User: An arginine on a helix of the bacterial glutamate-rich protein GrpB sits amid the site covered by a 68-residue minibinder. How do swaps in that binder change the fit?

The target, GrpB: MRKVEVLDYQTEWPLLFEKEKKVLHQLFQENSHVVFHIGSTAVPGLAAKPIIDLMPVVYNLHRTDALNEEMEQLGYVVKGENGLPGRRYFEKGGDYRTHHVHLFQIGNQEIIRHLAFRDYLRAHPKEAQRYGQLKKESALQYPNDIAAYIEAKMTVVKEIEQLALHWYKTTK

The starting binder: QMSLAALLAAANSGSDLGGASSPEFTREVNAMSKEEEIELHIRAVESDPDAEISPEMIEAFRERLRSQ

Computed backbone of the complex, before any changes:
């Protein structure tokens, strides 16, 4: 059973991202356009599960499938689309999760969704603080039930998703 | 309230946005023209404060998006 732990923001989270980004960029080579830090650990001051979410953006999704054994050698479990068409999803650490990789081909709308969400919260510290508090409260209520934790915050996540897209379109 | 299957998919994906986008998000993005969508992708890529992305890489990225 995965435990749900939410920590105050840790300044080492960007350093852990950079370490793994370098590894993934070397693996994907010229197929990798960029590797983004996404999710709550990419937002300074936002309380989060201590799990680094990375989003490699590649030129050719098909070429990445040839590297699944190499991903496994790095400690990842290969999950394919994992319910989201056009994604390649990998997770590392088992029940003590350390990294999630959400890989997309350029042009996938998920890239906009993840970056808008991140950038909106970076630009709106009070909203990030409110969301962080909700996560802490939800983790205390559901310390051993990741699905209930996710359900408890879903309305706020969908609201932020919409606010982020609107903000992205009007400020960029 | 999400179905059990949707909750399990979101839990298994692990991030704040690990599951599918909301219908509202999808509808708003799909209402954009192709050119508007390309520009939004470019600006999303350019927004990374730690990325070393040159003007030449941005133009190459734009051209690849247009070829799709």
């Amino acid at each position: 059973m995965r435990k749900v732990e939410v920590l105050d923001y840790q300044t080492e989270w960007p350093l852990l991202f950079e370490k793994e980004k370098k590894v993934l960029h070397q693996l994907f080579q010229e197929n990798s356009h960029v590797v983004f830090h996404i999710g709550s650990t990419a937002v300074p001051g936002l309380a989060a599960k201590p799990i680094i979410d990375l989003m490699p953006v590649v030129y050719n999704l098909h070429r990445t499938d040839a590297l699944n054994e190499e991903m496994e050698q790095l400690g990842y479990v290969v999950k394919g689309e994992n319910g989201l068409p056009g994604r390649r999803y990998f997770e590392k650490g088992g029940d003590y999760r350390t990294h999630h990789v959400h890989l997309f081909q350029i042009g996938n709308q998920e890239i906009i969704r993840h970056l808008a969400f991140r950038d909106y919260l970076r630009a709106h510290p009070k909203e990030a603080q409110r969301y962080g508090q909700l996560k802490k409260e939800s983790a205390l209520q559901y310390p051993n039930d990741i699905a209930a934790y996710i359900e408890a915050k879903m309305t706020v996540v969908k609201e932020i998703e919409q606010l982020a897209l609107h903000w992205y379109k009007t400020t960029k | 309230q999400m179905s059990l299957a949707a909750l399990l998919a979101a839990a298994n994906s692990g991030s704040d946005l690990g599951g599918a986008s909301s219908p509202e998000f999808t509808r708003e993005v799909n209402a954009m023209s192709k050119e508007e969508e390309i520009e939004l992708h470019i600006r999303a890529v350019e927004s990374d404060p730690d990325a070393e992305i040159s003007p030449e890489m941005i133009e190459a990225f734009r051209e690849r998006l247009r070829s799709q």

Expert: That is the target's Arg113, which meets the binder's first loop and second helix. Every structure and binding verdict here comes from computation, not experiment. Each mutant is compared with the template, the best design so far. Swapped residues are always the binder's, and their contact partners the target's.

User: Ala20 grazes Leu84 and Arg113, Phe25 lies against Arg113, Glu161 and Leu165, and Arg43 hydrogen-bonds to Lys172's backbone. Sort Ala20Val with Phe25Leu and Arg43His: stronger binder, weaker binder, or no change?

Expert: Weaker binder, by prediction. No reliable pose emerges. Leucine may fill the ring's space poorly, but any of the three swaps could be responsible.

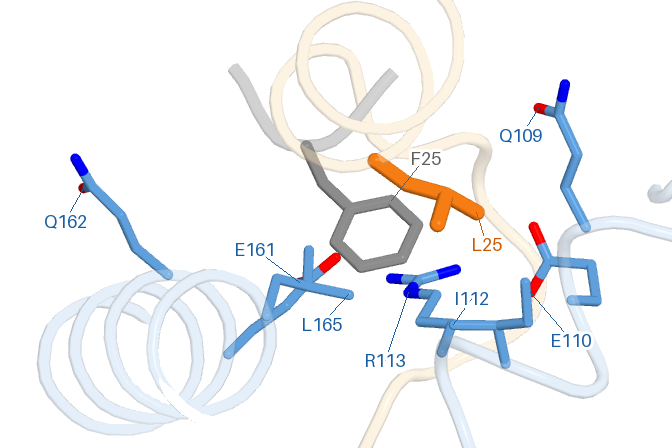
Phe25Leu near Arg113, Glu161 and Leu165, with the old side chain gray, the new one orange and target residues blue. The close-ups each come from a single predicted structure, whose polar contacts are dashed; the text counts only contacts that most of the models share.

User: Phe25Arg alone replaces that same ring. Is binding increased, decreased, or unchanged?

Expert: Predicted binding is sharply decreased, and the placement is uncertain. Arginine probably sacrifices hydrophobic packing while bringing positive charge beside the target's Arg113.

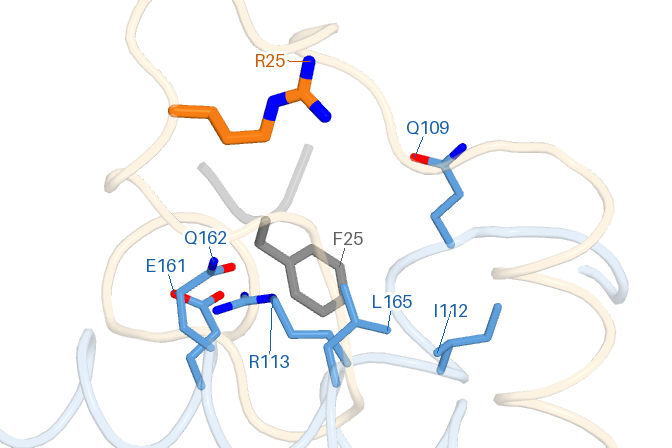
Phe25Arg, overlaid on the template's pose, near target Arg113, Glu161 and Leu165.

User: Leu17 nestles against Arg113, His114 and Phe117, Glu24 touches Gln162, and Ser47 hydrogen-bonds to Asp119 and Tyr168. Say we introduce Leu17Ala, Glu24Ser and Ser47Pro. Gain, loss, or no real change?

Expert: A large predicted loss, without a dependable pose. Alanine may leave a cavity, and proline may distort the end of the binder's third helix.

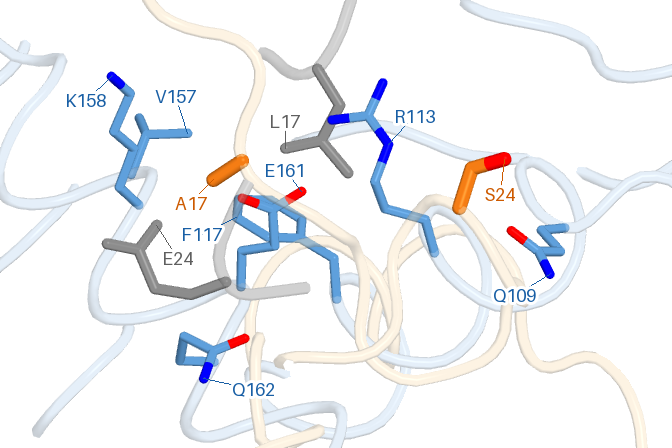
Leu17Ala and Glu24Ser, overlaid on the template's pose, near target Arg113, Phe117 and Gln162.

User: Asp16 forms salt bridges with Lys135 and Lys153, Leu17 touches Phe117, Glu28 pairs with Lys169, and Pro49 skims Arg122. Do Asp16Trp, Leu17Glu, Glu28Gln and Pro49Glu make binding stronger, weaker, or no different?

Expert: Much weaker, as modelled, with no clear placement. Removing salt bridges and putting charge against an aromatic ring are both plausible costs.

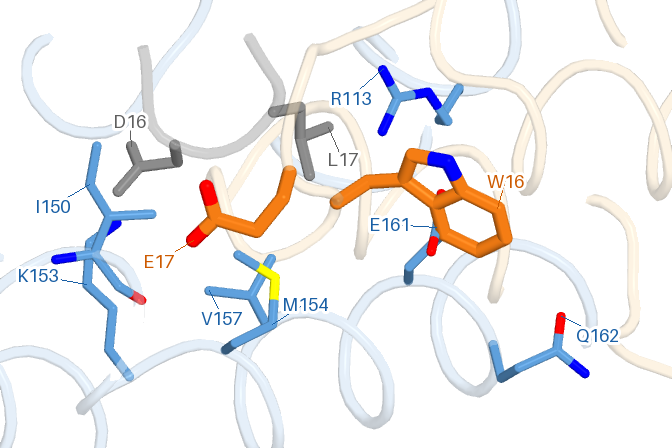
Asp16Trp and Leu17Glu, overlaid on the template's pose, near target Arg113 and Lys153.

User: Ser21 rests on Arg113. Classify Ser21Ala: binding increased, decreased, or unchanged?

Expert: Increased, in the prediction, so this becomes the template. Ala21 still rests on Arg113, while binder Glu37 and Ala51 gain packing against Gln109 and Phe36. The spot apparently has no need for a hydroxyl, and a methyl group sheds water more easily.

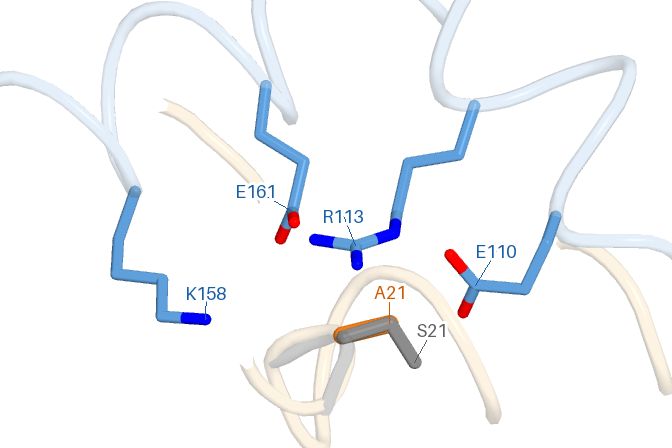
Ser21Ala near target Glu110 and Arg113.

User: Gly14's backbone bonds to Lys49, Leu17 touches His114, His41 meets Gly107 and Ile112, and Arg64 contacts Tyr59 and Ile106. Suppose we add Gly14Ala, Leu17Tyr, His41Lys and Arg64Leu. Gain, loss, or neither?

Expert: A large computed loss, leaving no trustworthy contacts to read. The loop may need glycine's flexibility, or lysine may sit badly against Ile112.

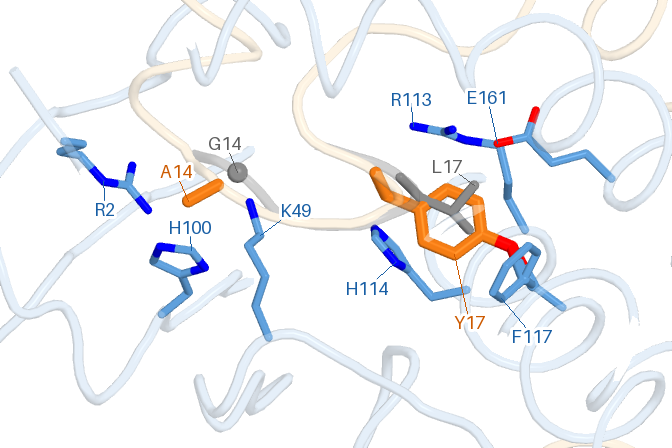
Leu17Tyr and Gly14Ala near target Lys49, His114 and Phe117.

User: Phe25 covers Leu165, Asn30 hydrogen-bonds to Gln109, Arg43 holds Lys172, and Ile53 touches Phe36. Which bin takes Phe25Ala, Asn30Gln, Arg43Leu and Ile53Met: stronger, weaker, or no change?

Expert: Far weaker is the prediction, and the pose is unresolved. Losing the ring at 25 would fit the earlier mutants, though the other swaps may contribute.

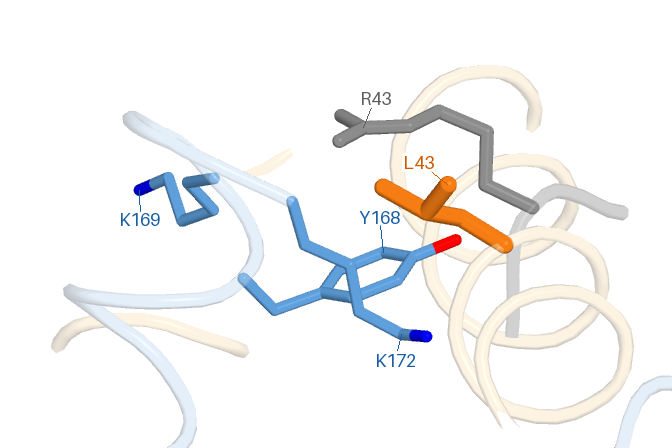
Arg43Leu, overlaid on the template's pose, near target Tyr168, Lys169 and Lys172.

User: Glu24 touches Gln162, Glu28 pairs with Lys169, and Val29 sits against Gln109 and Leu165. With Glu24Ile, Glu28Arg and Val29Thr, is binding increased, decreased, or unchanged?

Expert: Greatly decreased, as computed, with no settled pose. Arg28 probably turns attraction to Lys169 into repulsion, and threonine would put a hydroxyl against hydrophobic Leu165.

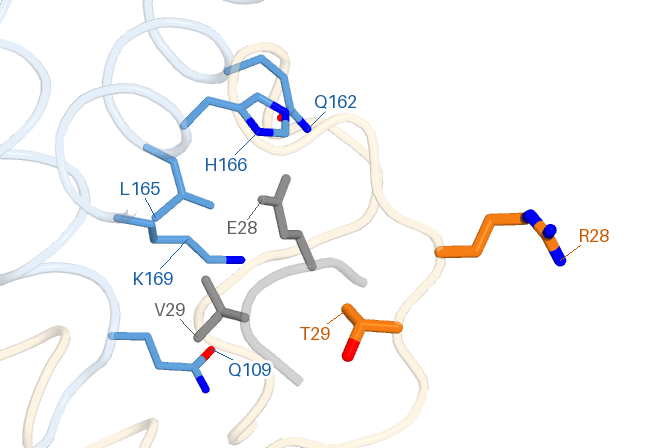
Glu28Arg and Val29Thr, overlaid on the template's pose, near target Gln109, Leu165 and Lys169.

User: Leu17 contacts Arg113, His114 and Phe117, Ala60 touches Tyr59, and Arg64 bonds to Tyr59's backbone. Say we combine Leu17Tyr, Ala60Arg and Arg64Leu. Gain, loss, or no real change?

Expert: No real change is predicted, so the template stays. Tyr17 keeps those neighbours, reaches Val157 and hydrogen-bonds to His114. Arg60 and Leu64 both lean on Tyr59. This suggests that Gly14Ala or His41Lys drives the loss in the other Leu17Tyr mutant.

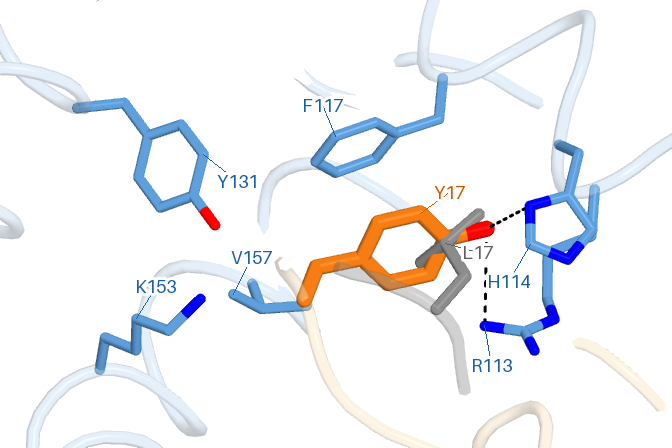
Leu17Tyr, with the template overlaid on the new pose, near target His114, Phe117 and Val157.

User: Ala10 touches Ile150, Ser13 contacts Tyr89 and His100, Phe25 spans Arg113, Glu161 and Leu165, and Ala60 meets Tyr59. Sort Ala10Ile, Ser13Trp, Phe25Thr and Ala60Leu together: stronger, weaker, or no change?

Expert: A much weaker binder, by prediction. Ile10 adds Ala147, Trp13 lies against Arg2, Asp95 and Arg97, and Leu60 hardly reaches Tyr59. Thr25 hydrogen-bonds to Glu161 but gives up Arg113 and Leu165, which likely outweighs the new contacts.

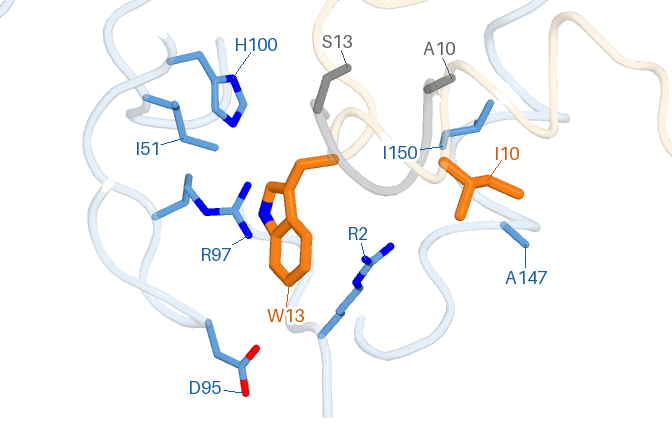
Ser13Trp and Ala10Ile near target Arg2, Arg97, Ala147 and Ile150.

User: In the template, Ala20's backbone bonds to Lys158, Val45 touches Phe36, and Leu65 covers Ile106 and Gly107. Classify Ala20Pro, Val45Leu and Leu65Val: increased, decreased, or unchanged?

Expert: Modelled binding is increased, and all three join the template. Leu45 stays on Phe36, Pro20 and Val65 make only glancing contact, and binder Ser15 gains hydrogen bonds to target Asp53 and Lys153. Proline may stiffen the loop, or leucine may cover Phe36 better; their effects aren't separated.

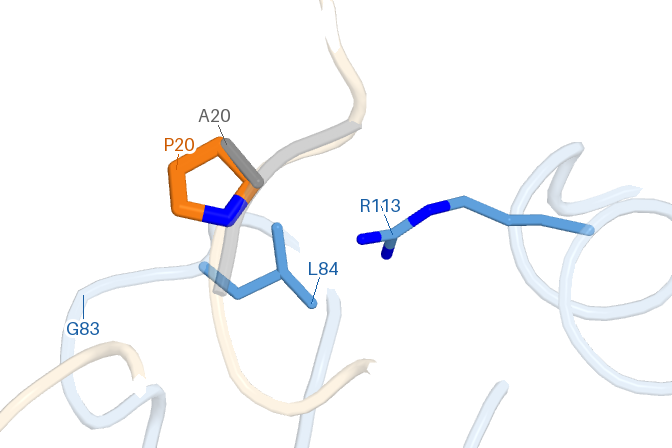
Ala20Pro near target Gly83, Leu84 and Arg113.

User: Ser13 now contacts Arg87 and Tyr89, Ala44 touches Leu115 and Tyr168, Met57 meets Val34 and Tyr59, and Phe61 covers the patch around Ile106. Suppose we add Ser13Asp, Ala44Met, Met57Phe and Phe61Leu. Gain, loss, or neither?

Expert: A predicted gain, making this the template. Asp13 forms salt bridges with Arg2 and Arg97, and Met44 adds Ile112 and Ala116 to alanine's partners. Phe57 spreads over target His33, Val57, Tyr59 and Ile106, while Leu61 keeps only Ile106. Charge pairing or fuller hydrophobic packing could explain it.

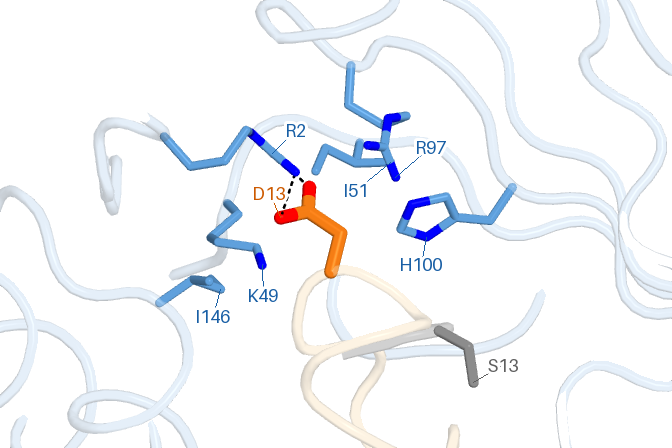
Ser13Asp, with the previous template overlaid on the new pose, near target Arg2, Lys49 and Arg97.

User: Phe57Ile replaces the ring on that His33 and Tyr59 patch. Stronger binder, weaker binder, or no change?

Expert: No change is expected, and Phe57 stays. Isoleucine retains His33 and Tyr59 but releases target Val57 and Ile106, so a smaller hydrophobic group seems sufficient.

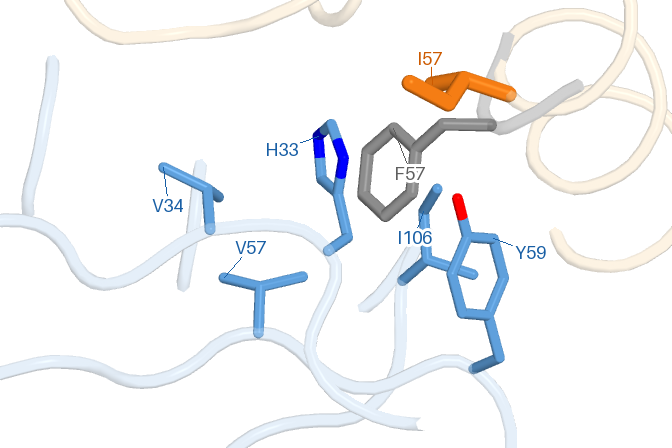
Phe57Ile near target His33, Val57, Tyr59 and Ile106.

User: Ala60 touches Tyr59. Does Ala60Thr leave binding increased, decreased, or unchanged?

Expert: Essentially unchanged, as computed, so it isn't kept. Thr60 adds contact with Ile106 as binder Arg64 loses it, perhaps an even trade.

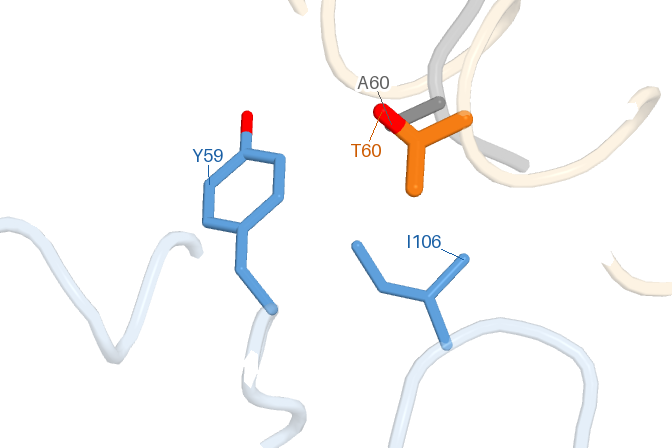
Ala60Thr near target Tyr59 and Ile106.

User: Asp13 pairs with Arg2 and Arg97. Say we revert it with Asp13Ser. Gain, loss, or no real change?

Expert: No real change in predicted binding, and Asp13 remains. Serine hydrogen-bonds to Asn82 and Arg87 and touches Tyr89, apparently compensating. The four-swap gain therefore probably comes from among positions 44, 57 and 61.

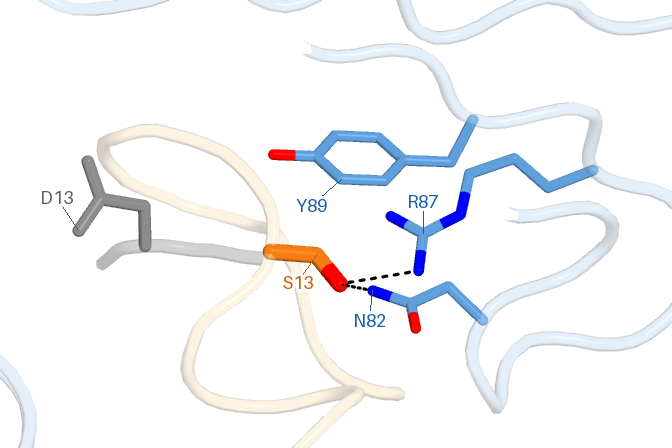
Asp13Ser, with the template overlaid on the new pose, near target Asn82, Arg87 and Tyr89.

User: Asp13 has those salt bridges, Leu17 lies against Arg113, His114 and Phe117, and Met32 touches Lys169. Which bin fits Asp13Tyr, Leu17Phe and Met32Tyr: stronger, weaker, or no change?

Expert: Weaker, as modelled. Tyr32 keeps Lys169, but neither Tyr13 nor Phe17 holds a consistent contact. Two bulky rings together may unseat the loop.

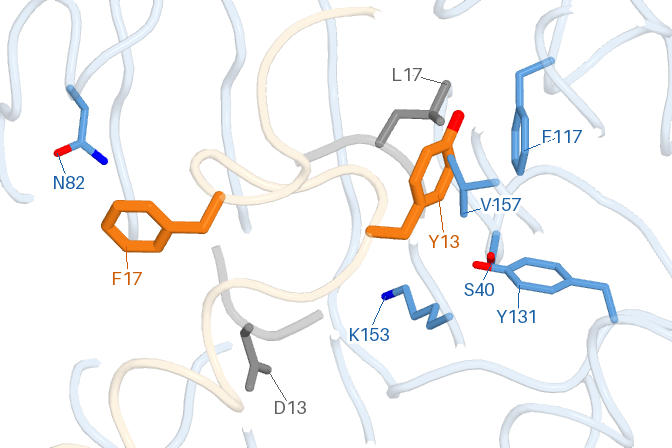
Asp13Tyr and Leu17Phe, with the template overlaid on the new pose, near target Asn82, Phe117 and Tyr131.

User: Asn12 hydrogen-bonds to Asn82 and Arg87, Ile53 touches Val34, and Gln68 brushes Gly107. Classify Asn12Gln, Ile53Trp and Gln68Tyr: increased, decreased, or unchanged?

Expert: About unchanged, by prediction, so the template stands. Gln12's backbone bonds to Arg2, Trp53 only skims His33, and Tyr68 hydrogen-bonds to Gln109. The gains and losses may cancel.

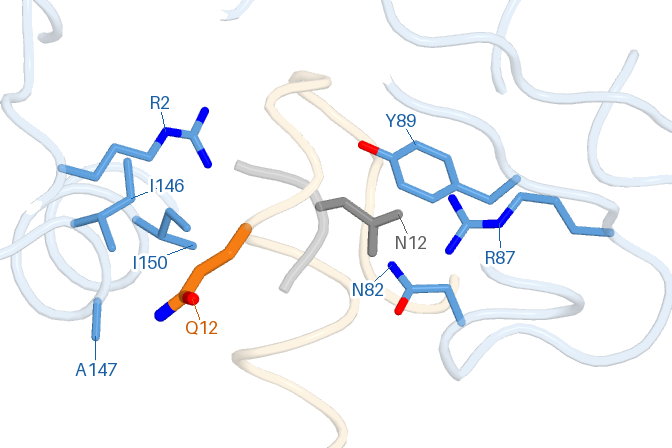
Asn12Gln near target Arg2, Asn82 and Arg87.

User: Asn12 has those same bonds, Leu17 and Phe25 both touch Arg113, and Arg64 rests on Ile106. Suppose we introduce Asn12Leu, Leu17Phe, Phe25Tyr and Arg64Met. Gain, loss, or neither?

Expert: A predicted loss. Phe17 and Tyr25 preserve the packing partners, and Met64 touches Ile106 and Gly107. Leu12 forfeits its hydrogen bonds, but Gln12 loses those too without penalty, so the contacts don't fully explain this result.

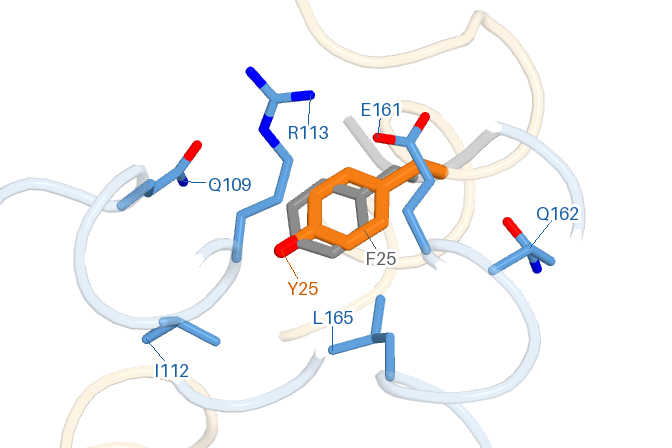
Phe25Tyr near target Arg113, Glu161 and Leu165.

User: Which design comes out best overall?

Expert: The template carrying Ser13Asp, Ala20Pro, Ser21Ala, Ala44Met, Val45Leu, Met57Phe, Phe61Leu and Leu65Val. It is predicted to bind far better than the start, with a confidently modelled interface.

Its sequence: QMSLAALLAAANDGSDLGGPASPEFTREVNAMSKEEEIELHIRMLESDPDAEISPEFIEALRERVRSQ

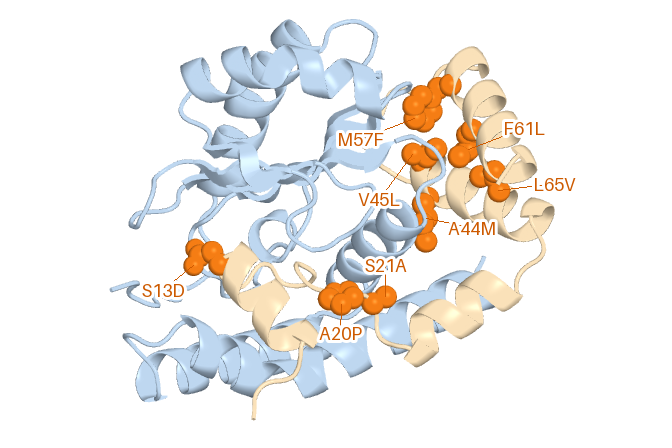
The final complex, with the target pale blue, the binder pale orange and side chains that differ from the start as orange spheres.

User: What does this target want from a binder?

Expert: The predictions favor nonpolar side chains around target Arg113: phenylalanine at binder position 25, alanine at 21 and leucine at 17, where tyrosine can also fit. Positions 21 and 25 have support from single swaps. Nearby, binder Asp16 supplies negative charge for Lys135 and Lys153, while position 13 accepts aspartate or serine.

They also favor hydrophobic cover farther along: binder Met44 against Ile112, Leu115 and Tyr168, Leu45 on Phe36, and phenylalanine or isoleucine at 57 against His33 and Tyr59. Met44, Leu45 and the loop's Pro20 are supported only as parts of combinations.

The clearest thing to avoid is arginine at 25. With less certainty, since the swaps come in groups, the predictions disfavor small side chains at 25, alanine, glutamate or phenylalanine at 17, bulky rings at 13 or 16, positive charge at 28, and replacing Gly14 and His41 together.